Engineer: The target is a DUF3617 family protein from the Rhizobium/Agrobacterium group, with this sequence: MKCCLYTAIALTYLGITGAAFADETPFLQSLAGDWIGGGMMKRSTSSSPINLDCNFKTQASGEALSMKGTCRGMIVITRAVSASIKANGTQYAGTYIGPSGGISGLQGKRSGEAINLAVRWSRVINGDRSATMTIQRVDANAIRIRTVDKDPTSGQQVVTSEINLRRD

The starting design is a 76-residue minibinder: MPKMTDAERDELLLEVFGDFLDEFLKANPGFSEARDRRIQRDALEFSEGVPPDISREQLRRDAEAYAEYLRRKYAQ

How does it sit on the target?

Analyst: Every structure and every shift in binding here is a computed prediction, unconfirmed by measurement. Two binder helices surround a hydrophobic target loop containing Met74, Ile75 and Val76. The binder covers it with Leu13, Phe17 and Leu21 from helix 1, and Ala43, Leu44 and Ser47 from helix 2. Nearby, binder Gln40 hydrogen-bonds to the target backbone at Pro49 and Asn51. Salt bridges join binder Asp19 and Asp22 to target Arg43, binder Asp10 to target Arg79, and binder Glu48 to target Arg72.

Engineer: Taking that binder as the parent sequence, what does Ala7Glu + Arg38Ala do?

Analyst: The predicted effect is neutral, so the parent stays. In helix 1, Ala7 only grazes target Arg79 and Pro99, whereas glutamate forms a salt bridge with Arg79. Position 38, in helix 2, has no lasting contact either way. The new charge pair may gain little over interacting with water.

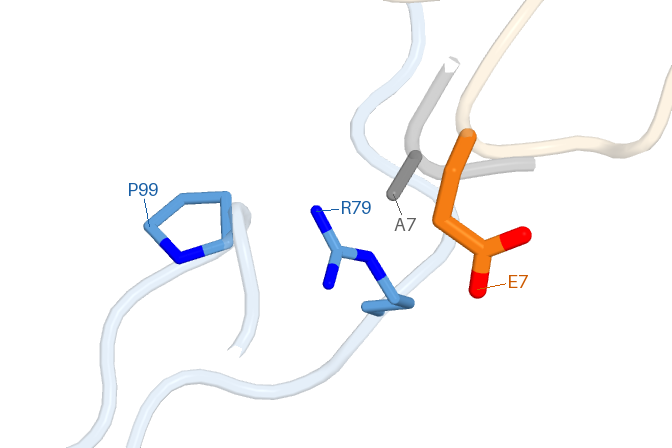
Binder Ala7Glu beside target Arg79 and Pro99, with the old side chain gray, the new one orange and target residues blue. These views use one predicted model apiece and draw its polar contacts as dashes; the text follows the consensus of the predictions, so the two can differ.

Engineer: What about Asp10Gln + Phe17Tyr + Gln40Ala?

Analyst: The predicted effect is strongly negative, and no reliable bound arrangement emerges. The mutations remove the charge facing target Arg79, add a hydroxyl to the ring against target Met74, and delete the amide that bonds to the target backbone. Any of these could be responsible.

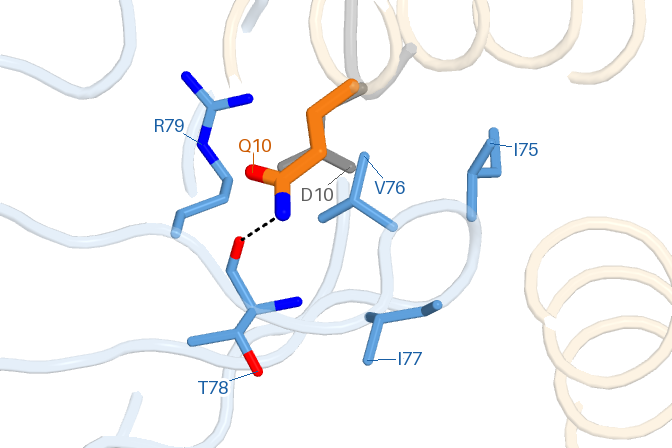
Binder Asp10Gln with target Ile75 through Arg79.

Engineer: And Asp10Pro + Leu21Phe + Glu48Trp?

Analyst: This candidate also has a large negative predicted effect, with its placement uncertain. Proline may distort helix 1, phenylalanine may crowd leucine's spot against target Ser48 and Met74, and tryptophan cannot keep the salt bridge to target Arg72. Their shares cannot be separated.

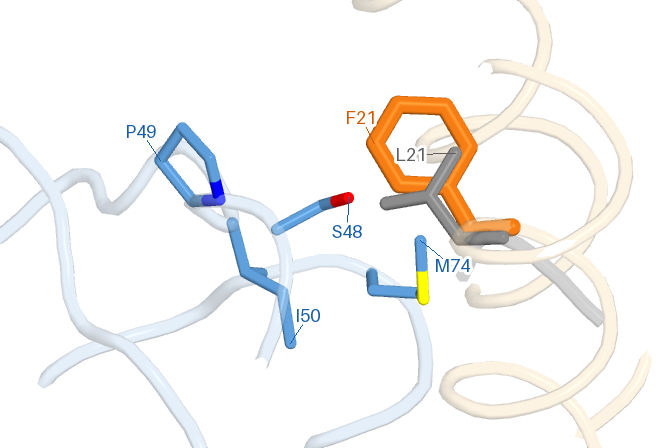
Binder Leu21Phe near target Ser48, Pro49, Ile50 and Met74.

Engineer: How does Leu21Ala + Ser47Val fare?

Analyst: The prediction is strongly negative, with no dependable complex to inspect. Alanine probably falls short of target Met74, which Leu21 reaches. Valine puts a branched, less helix-friendly side chain where binder Ser47 meets target Ile75 and Val76, and could contribute too.

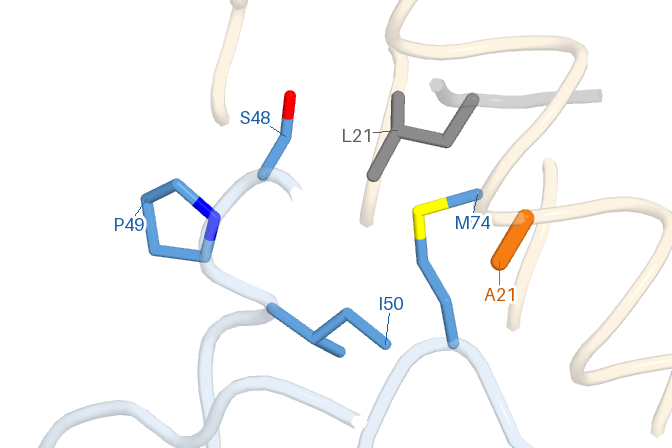
Binder Leu21Ala near target Ser48, Pro49, Ile50 and Met74.

Engineer: What comes of Glu11Asp + Leu14His?

Analyst: A large negative effect is predicted, and the binding geometry is unresolved. In helix 1, Glu11 only brushes target Arg79, while Leu14 rests against target Arg43. A polar ring may fit that spot less well than leucine, though aspartate could also weaken the helix.

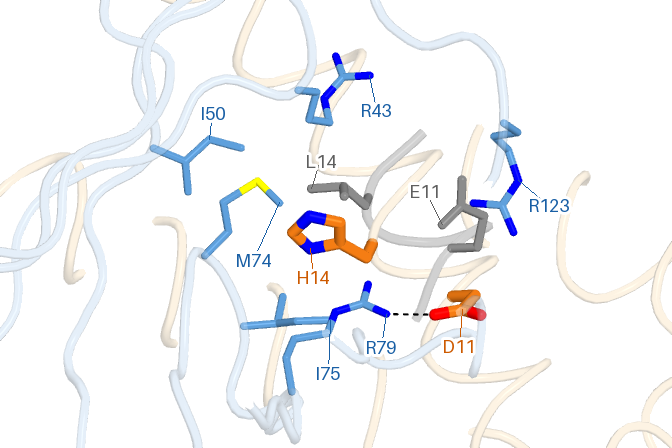
Binder Leu14His + Glu11Asp with target residues including Arg43, Met74 and Arg79.

Engineer: What happens in helix 2 with Asp36Ile + Gln40Tyr + Leu44Ile?

Analyst: The predicted effect is strongly negative, leaving no trustworthy fit. Asp36 is marginal to the interface, but Gln40 and Leu44 are central. Tyrosine is unlikely to reproduce glutamine's bonds to target Pro49 and Asn51, and isoleucine's branching may disturb the fit along target Gly73 to Val76.

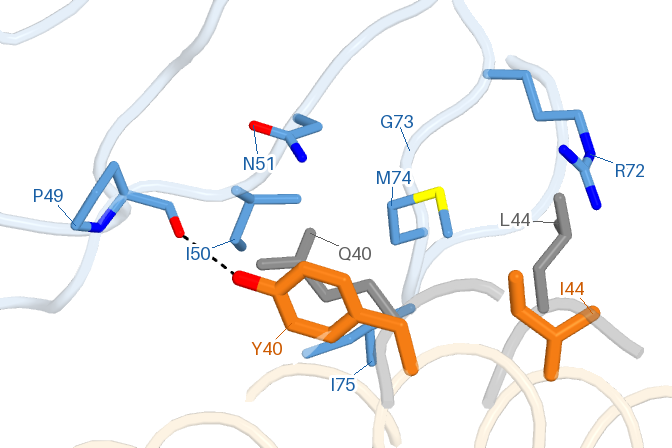
Binder Gln40Tyr + Leu44Ile with target Pro49 through Asn51 and Arg72 through Ile75.

Engineer: How about Asp6Asn + Leu13Phe?

Analyst: Its predicted effect is negative. Binder position 6 loses a faint contact with target Thr78, while Phe13 meets target Ile75 as leucine does. Helix 1 gains some contacts, but binder Leu44 and Glu48 both let go of target Val76. The larger ring may shift how the loop sits between the helices.

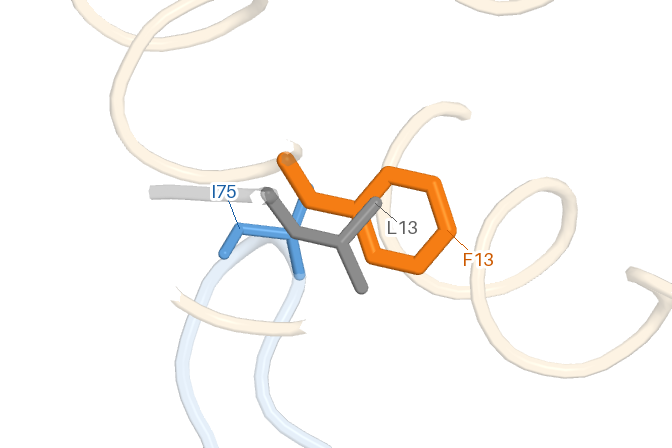
Binder Leu13Phe beside target Ile75.

Engineer: And Ala7Gln + Ser47Ile?

Analyst: Predicted binding is essentially unchanged, and neither mutation is kept. Gln7 reaches target Ser100, and binder position 47 trades target Ile75 and Val76 for Met74 and Ile77. Meanwhile, binder Asp10, Leu13 and Leu44 lose target Ile75, so gains and losses plausibly cancel. Branching at position 47 seems tolerable, which points toward Leu21Ala as the problem in the earlier pair.

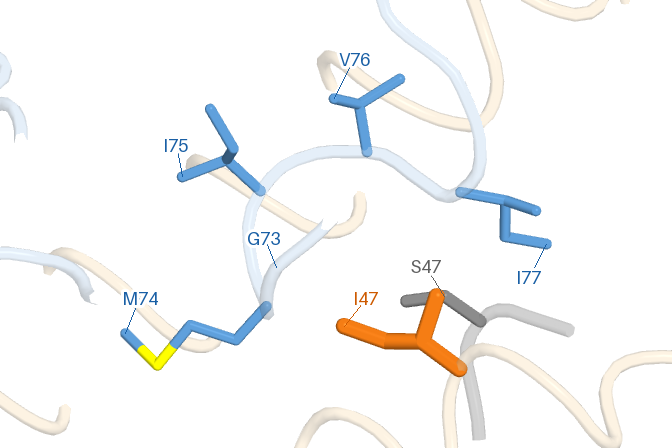
Binder Ser47Ile with target Gly73 through Ile77.

Engineer: What does Asp19Glu + Leu44Gln give?

Analyst: The predicted effect is neutral, so the starting design remains the parent. Glu19 loses aspartate's salt bridge to target Arg43. Gln44 gives up target Ile75 and Val76, but still lies against Gly73 and Met74 and keeps the main-chain hydrogen bond to the latter. The contacts don't explain why these losses cost so little.

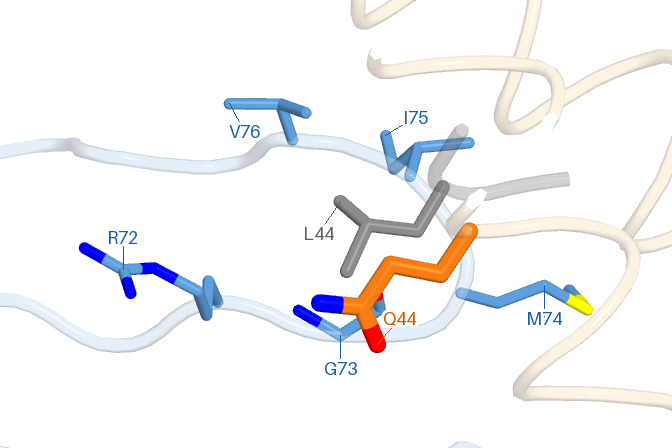
Binder Leu44Gln with target Arg72 through Val76.

Engineer: What about Arg9Phe + Leu14Asp + Arg37Thr?

Analyst: The prediction is strongly negative, and the binder cannot be placed reliably. Both arginines only skim the target, at Thr78 and Asn51 respectively. Aspartate might seem a natural partner for target Arg43, but this result and the Leu14His candidate suggest that binder position 14 needs a hydrophobic side chain.

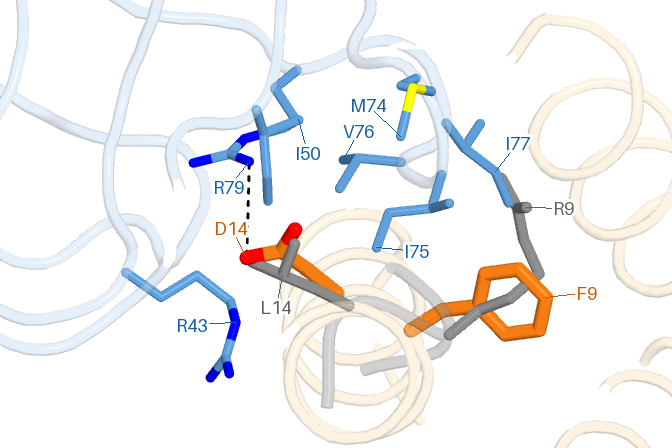
Binder Leu14Asp + Arg9Phe with target residues including Arg43, Ile75 and Arg79.

Engineer: How does Leu14Met + Phe17Leu compare with the parent sequence?

Analyst: The predicted effect is negative. Met14 keeps target Arg43 and adds Ile50 and Ile75, while binder position 17 moves from target Met74 to Ile75. Methionine often sits favorably against aromatic rings, so losing Phe17 may outweigh the added contacts, although Met14 could carry its own cost.

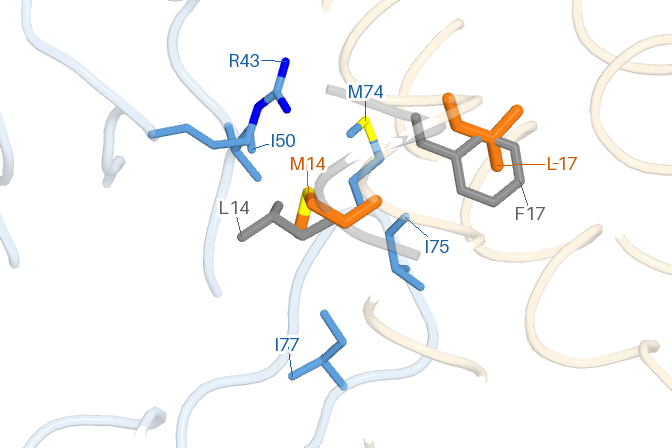
Binder Leu14Met + Phe17Leu with target Arg43, Ile50, Met74, Ile75 and Ile77.

Engineer: And Leu44Phe + Glu48Ala?

Analyst: The predicted effect is positive, and this candidate becomes the parent sequence. Phe44 still covers target Met74, Ile75 and Val76 and reaches Arg72 in place of Gly73, though the main-chain bond to Met74 drops out here. Ala48 gives up the salt bridge to target Arg72, and binder Asp6 picks up target Ile77. The broad ring may cover this loop better, with alanine making room, but neither mutation is tested alone.

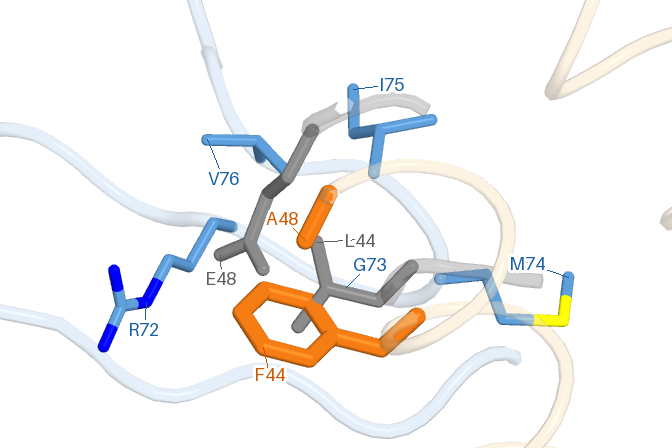
Binder Leu44Phe + Glu48Ala with target Arg72 through Val76.

Engineer: From that parent, what does Gln40Phe + Phe44Leu do?

Analyst: It has a large negative predicted effect and yields no credible complex. Leucine at position 44 is compatible with the starting interface, so suspicion falls mainly on Gln40Phe, whose ring cannot make glutamine's bonds to the target backbone. That fits the candidates with alanine or tyrosine there.

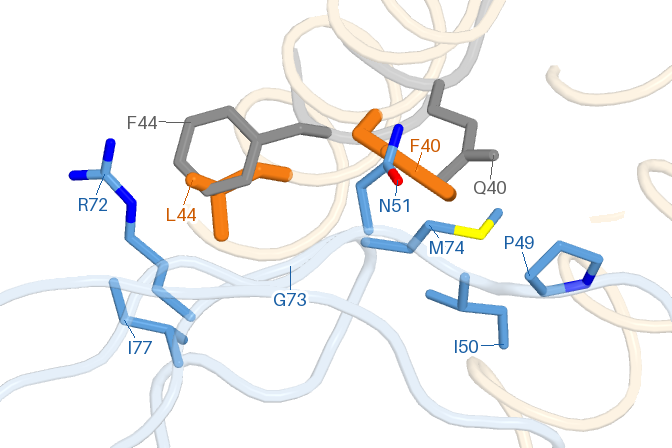
Binder Gln40Phe + Phe44Leu with target residues including Pro49, Asn51, Arg72 and Met74.

Engineer: What about Gly18Lys + Phe44His?

Analyst: The predicted effect is strongly negative, with the bound position in doubt. In helix 1, the backbone of Gly18 hydrogen-bonds to target Arg43, an approach that a long, positive side chain could obstruct or repel. Histidine also offers the target loop a more polar surface than phenylalanine.

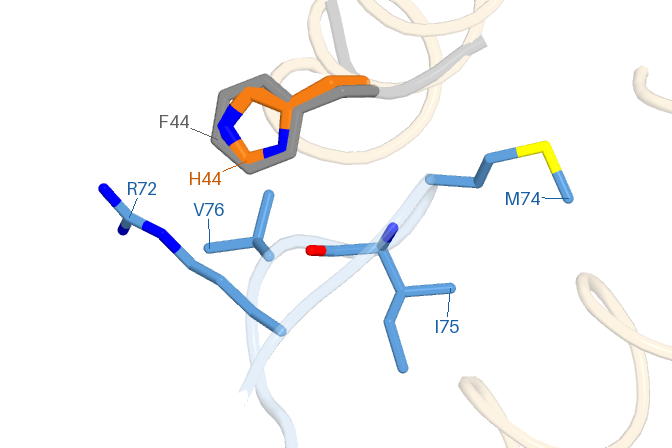
Binder Phe44His, laid onto the parent's pose, with target Arg72, Met74, Ile75 and Val76.

Engineer: And Gly18His + Arg37Glu?

Analyst: Again the prediction is strongly negative, without a dependable structure. Arg37 makes only glancing contact with target Asn51, so lack of room at binder position 18 is the simpler inference. The charge reversal in helix 2 cannot be excluded, however.

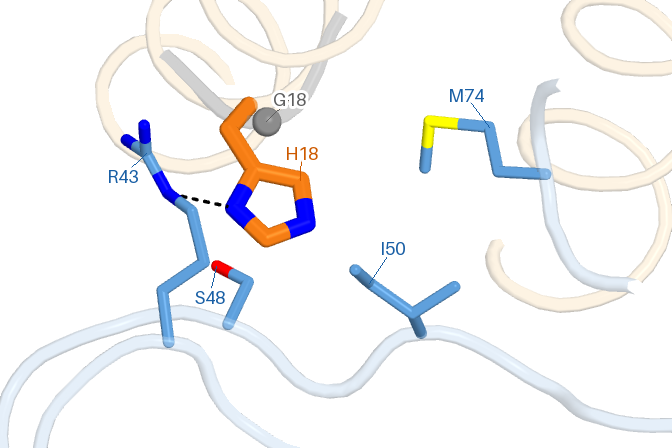
Binder Gly18His with target Arg43, Ser48, Ile50 and Met74.

Engineer: How does Leu25Asn + Asp36Asn + Ala75Gly fare?

Analyst: A positive effect is predicted, and all three mutations join the parent sequence. Where Leu25 hardly reaches target Ser48, Asn25 hydrogen-bonds to it. Asn36 bonds to the backbone of target Pro49, replacing an aspartate with no stable contact, while binder position 75, in a loop, stays off the interface. Nearby, binder Phe31 meets target Pro49, binder Asp22 bonds to target Ser47, and binder Leu21 exchanges packing against target Ser48 for a backbone hydrogen bond. The amides plausibly suit this loop's hydroxyls and carbonyls, though the credit belongs to the set.

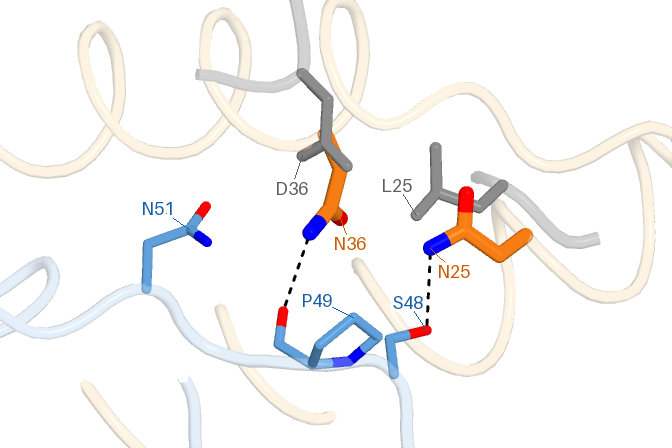
Binder Asp36Asn + Leu25Asn with target Ser48, Pro49 and Asn51.

Engineer: What comes of Asp10Trp + Glu11Trp?

Analyst: The predicted effect is positive, so both are carried forward. Asp10 in the parent touches target Ile75 and Ile77, and Trp10 extends that to Arg79 and Pro99. Trp11 rests on target Ser100, where glutamate only brushes Arg79. Binder Leu14 regains target Arg43, and binder Ser47 bonds to the backbone of target Val76, though binder Gln40 loses some contact with target Asn51. The large rings probably cover surface that the acids leave open.

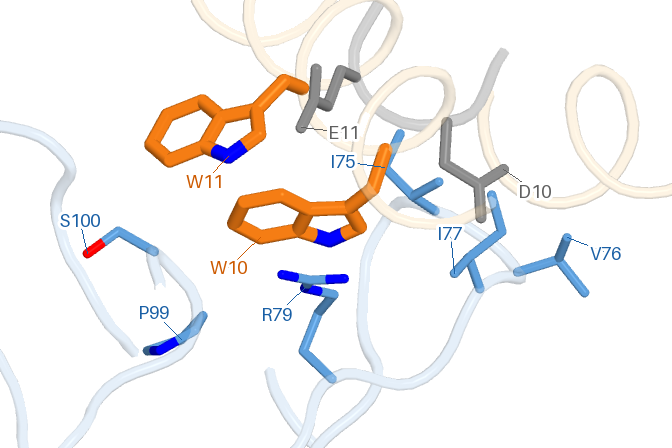
Binder Asp10Trp + Glu11Trp with target residues including Ile75, Ile77, Arg79, Pro99 and Ser100.

Engineer: And Leu13Ile + Phe44Tyr?

Analyst: The predicted effect is negative, and the parent stands. Ile13 keeps target Ile75. Tyr44 keeps phenylalanine's neighbors but lacks the main-chain bond to target Met74, which this parent has recovered. Binder Ala43 and Ser47 also lose their packing against target Met74 and Val76, respectively. Either the added hydroxyl or the altered branching may unseat the loop.

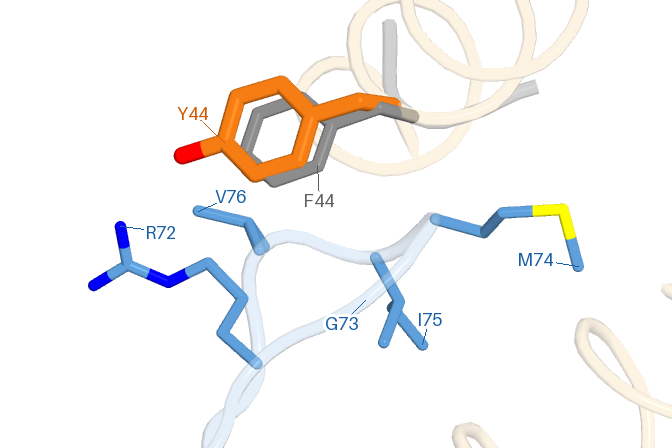
Binder Phe44Tyr with target Arg72 through Val76.

Engineer: Which design is best overall?

Analyst: The one carrying Asp10Trp + Glu11Trp + Leu25Asn + Asp36Asn + Leu44Phe + Glu48Ala + Ala75Gly. Relative to the start, the predicted effect is strongly positive, and the interface is modelled with confidence. Its sequence is: MPKMTDAERWWLLLEVFGDFLDEFNKANPGFSEARNRRIQRDAFEFSAGVPPDISREQLRRDAEAYAEYLRRKYGQ

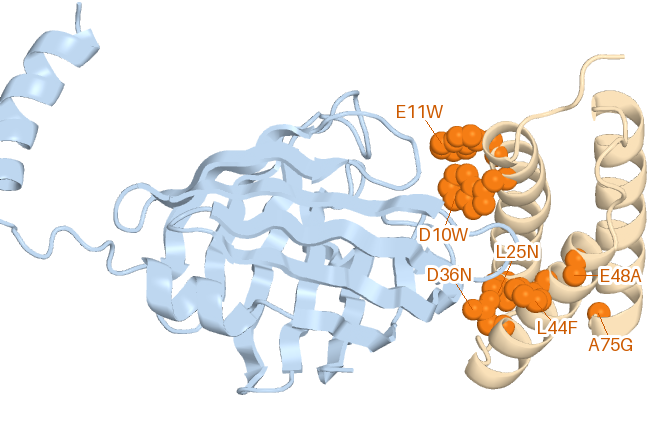
The whole final complex, with the target pale blue, the binder pale orange and side chains that differ from the start as orange spheres.

Engineer: So what does this target want from a binder?

Analyst: The predictions favor hydrophobic cover for target Met74 through Ile77, supplied by binder Leu13, Phe17, Leu21, Ala43 and Phe44, with small residues at 47 and 48. Tryptophans at binder positions 10 and 11 extend that cover to target Pro99 and Ser100. Along target Ser47 through Asn51, they favor hydrogen-bonding partners, namely binder Asp22, Asn25, Asn36 and Gln40. Target Arg43 is best met by binder Leu14, Gly18 and a nearby acid such as Asp22.

They disfavor replacing binder Gln40, adding bulk at 18, making 14 polar, or resizing Leu21, and even conservative swaps at 13 and 17 accompany predicted losses. Salt bridges to target Arg72 and Arg79 appear dispensable. Since every candidate combines mutations, each of these preferences for a single position remains an inference.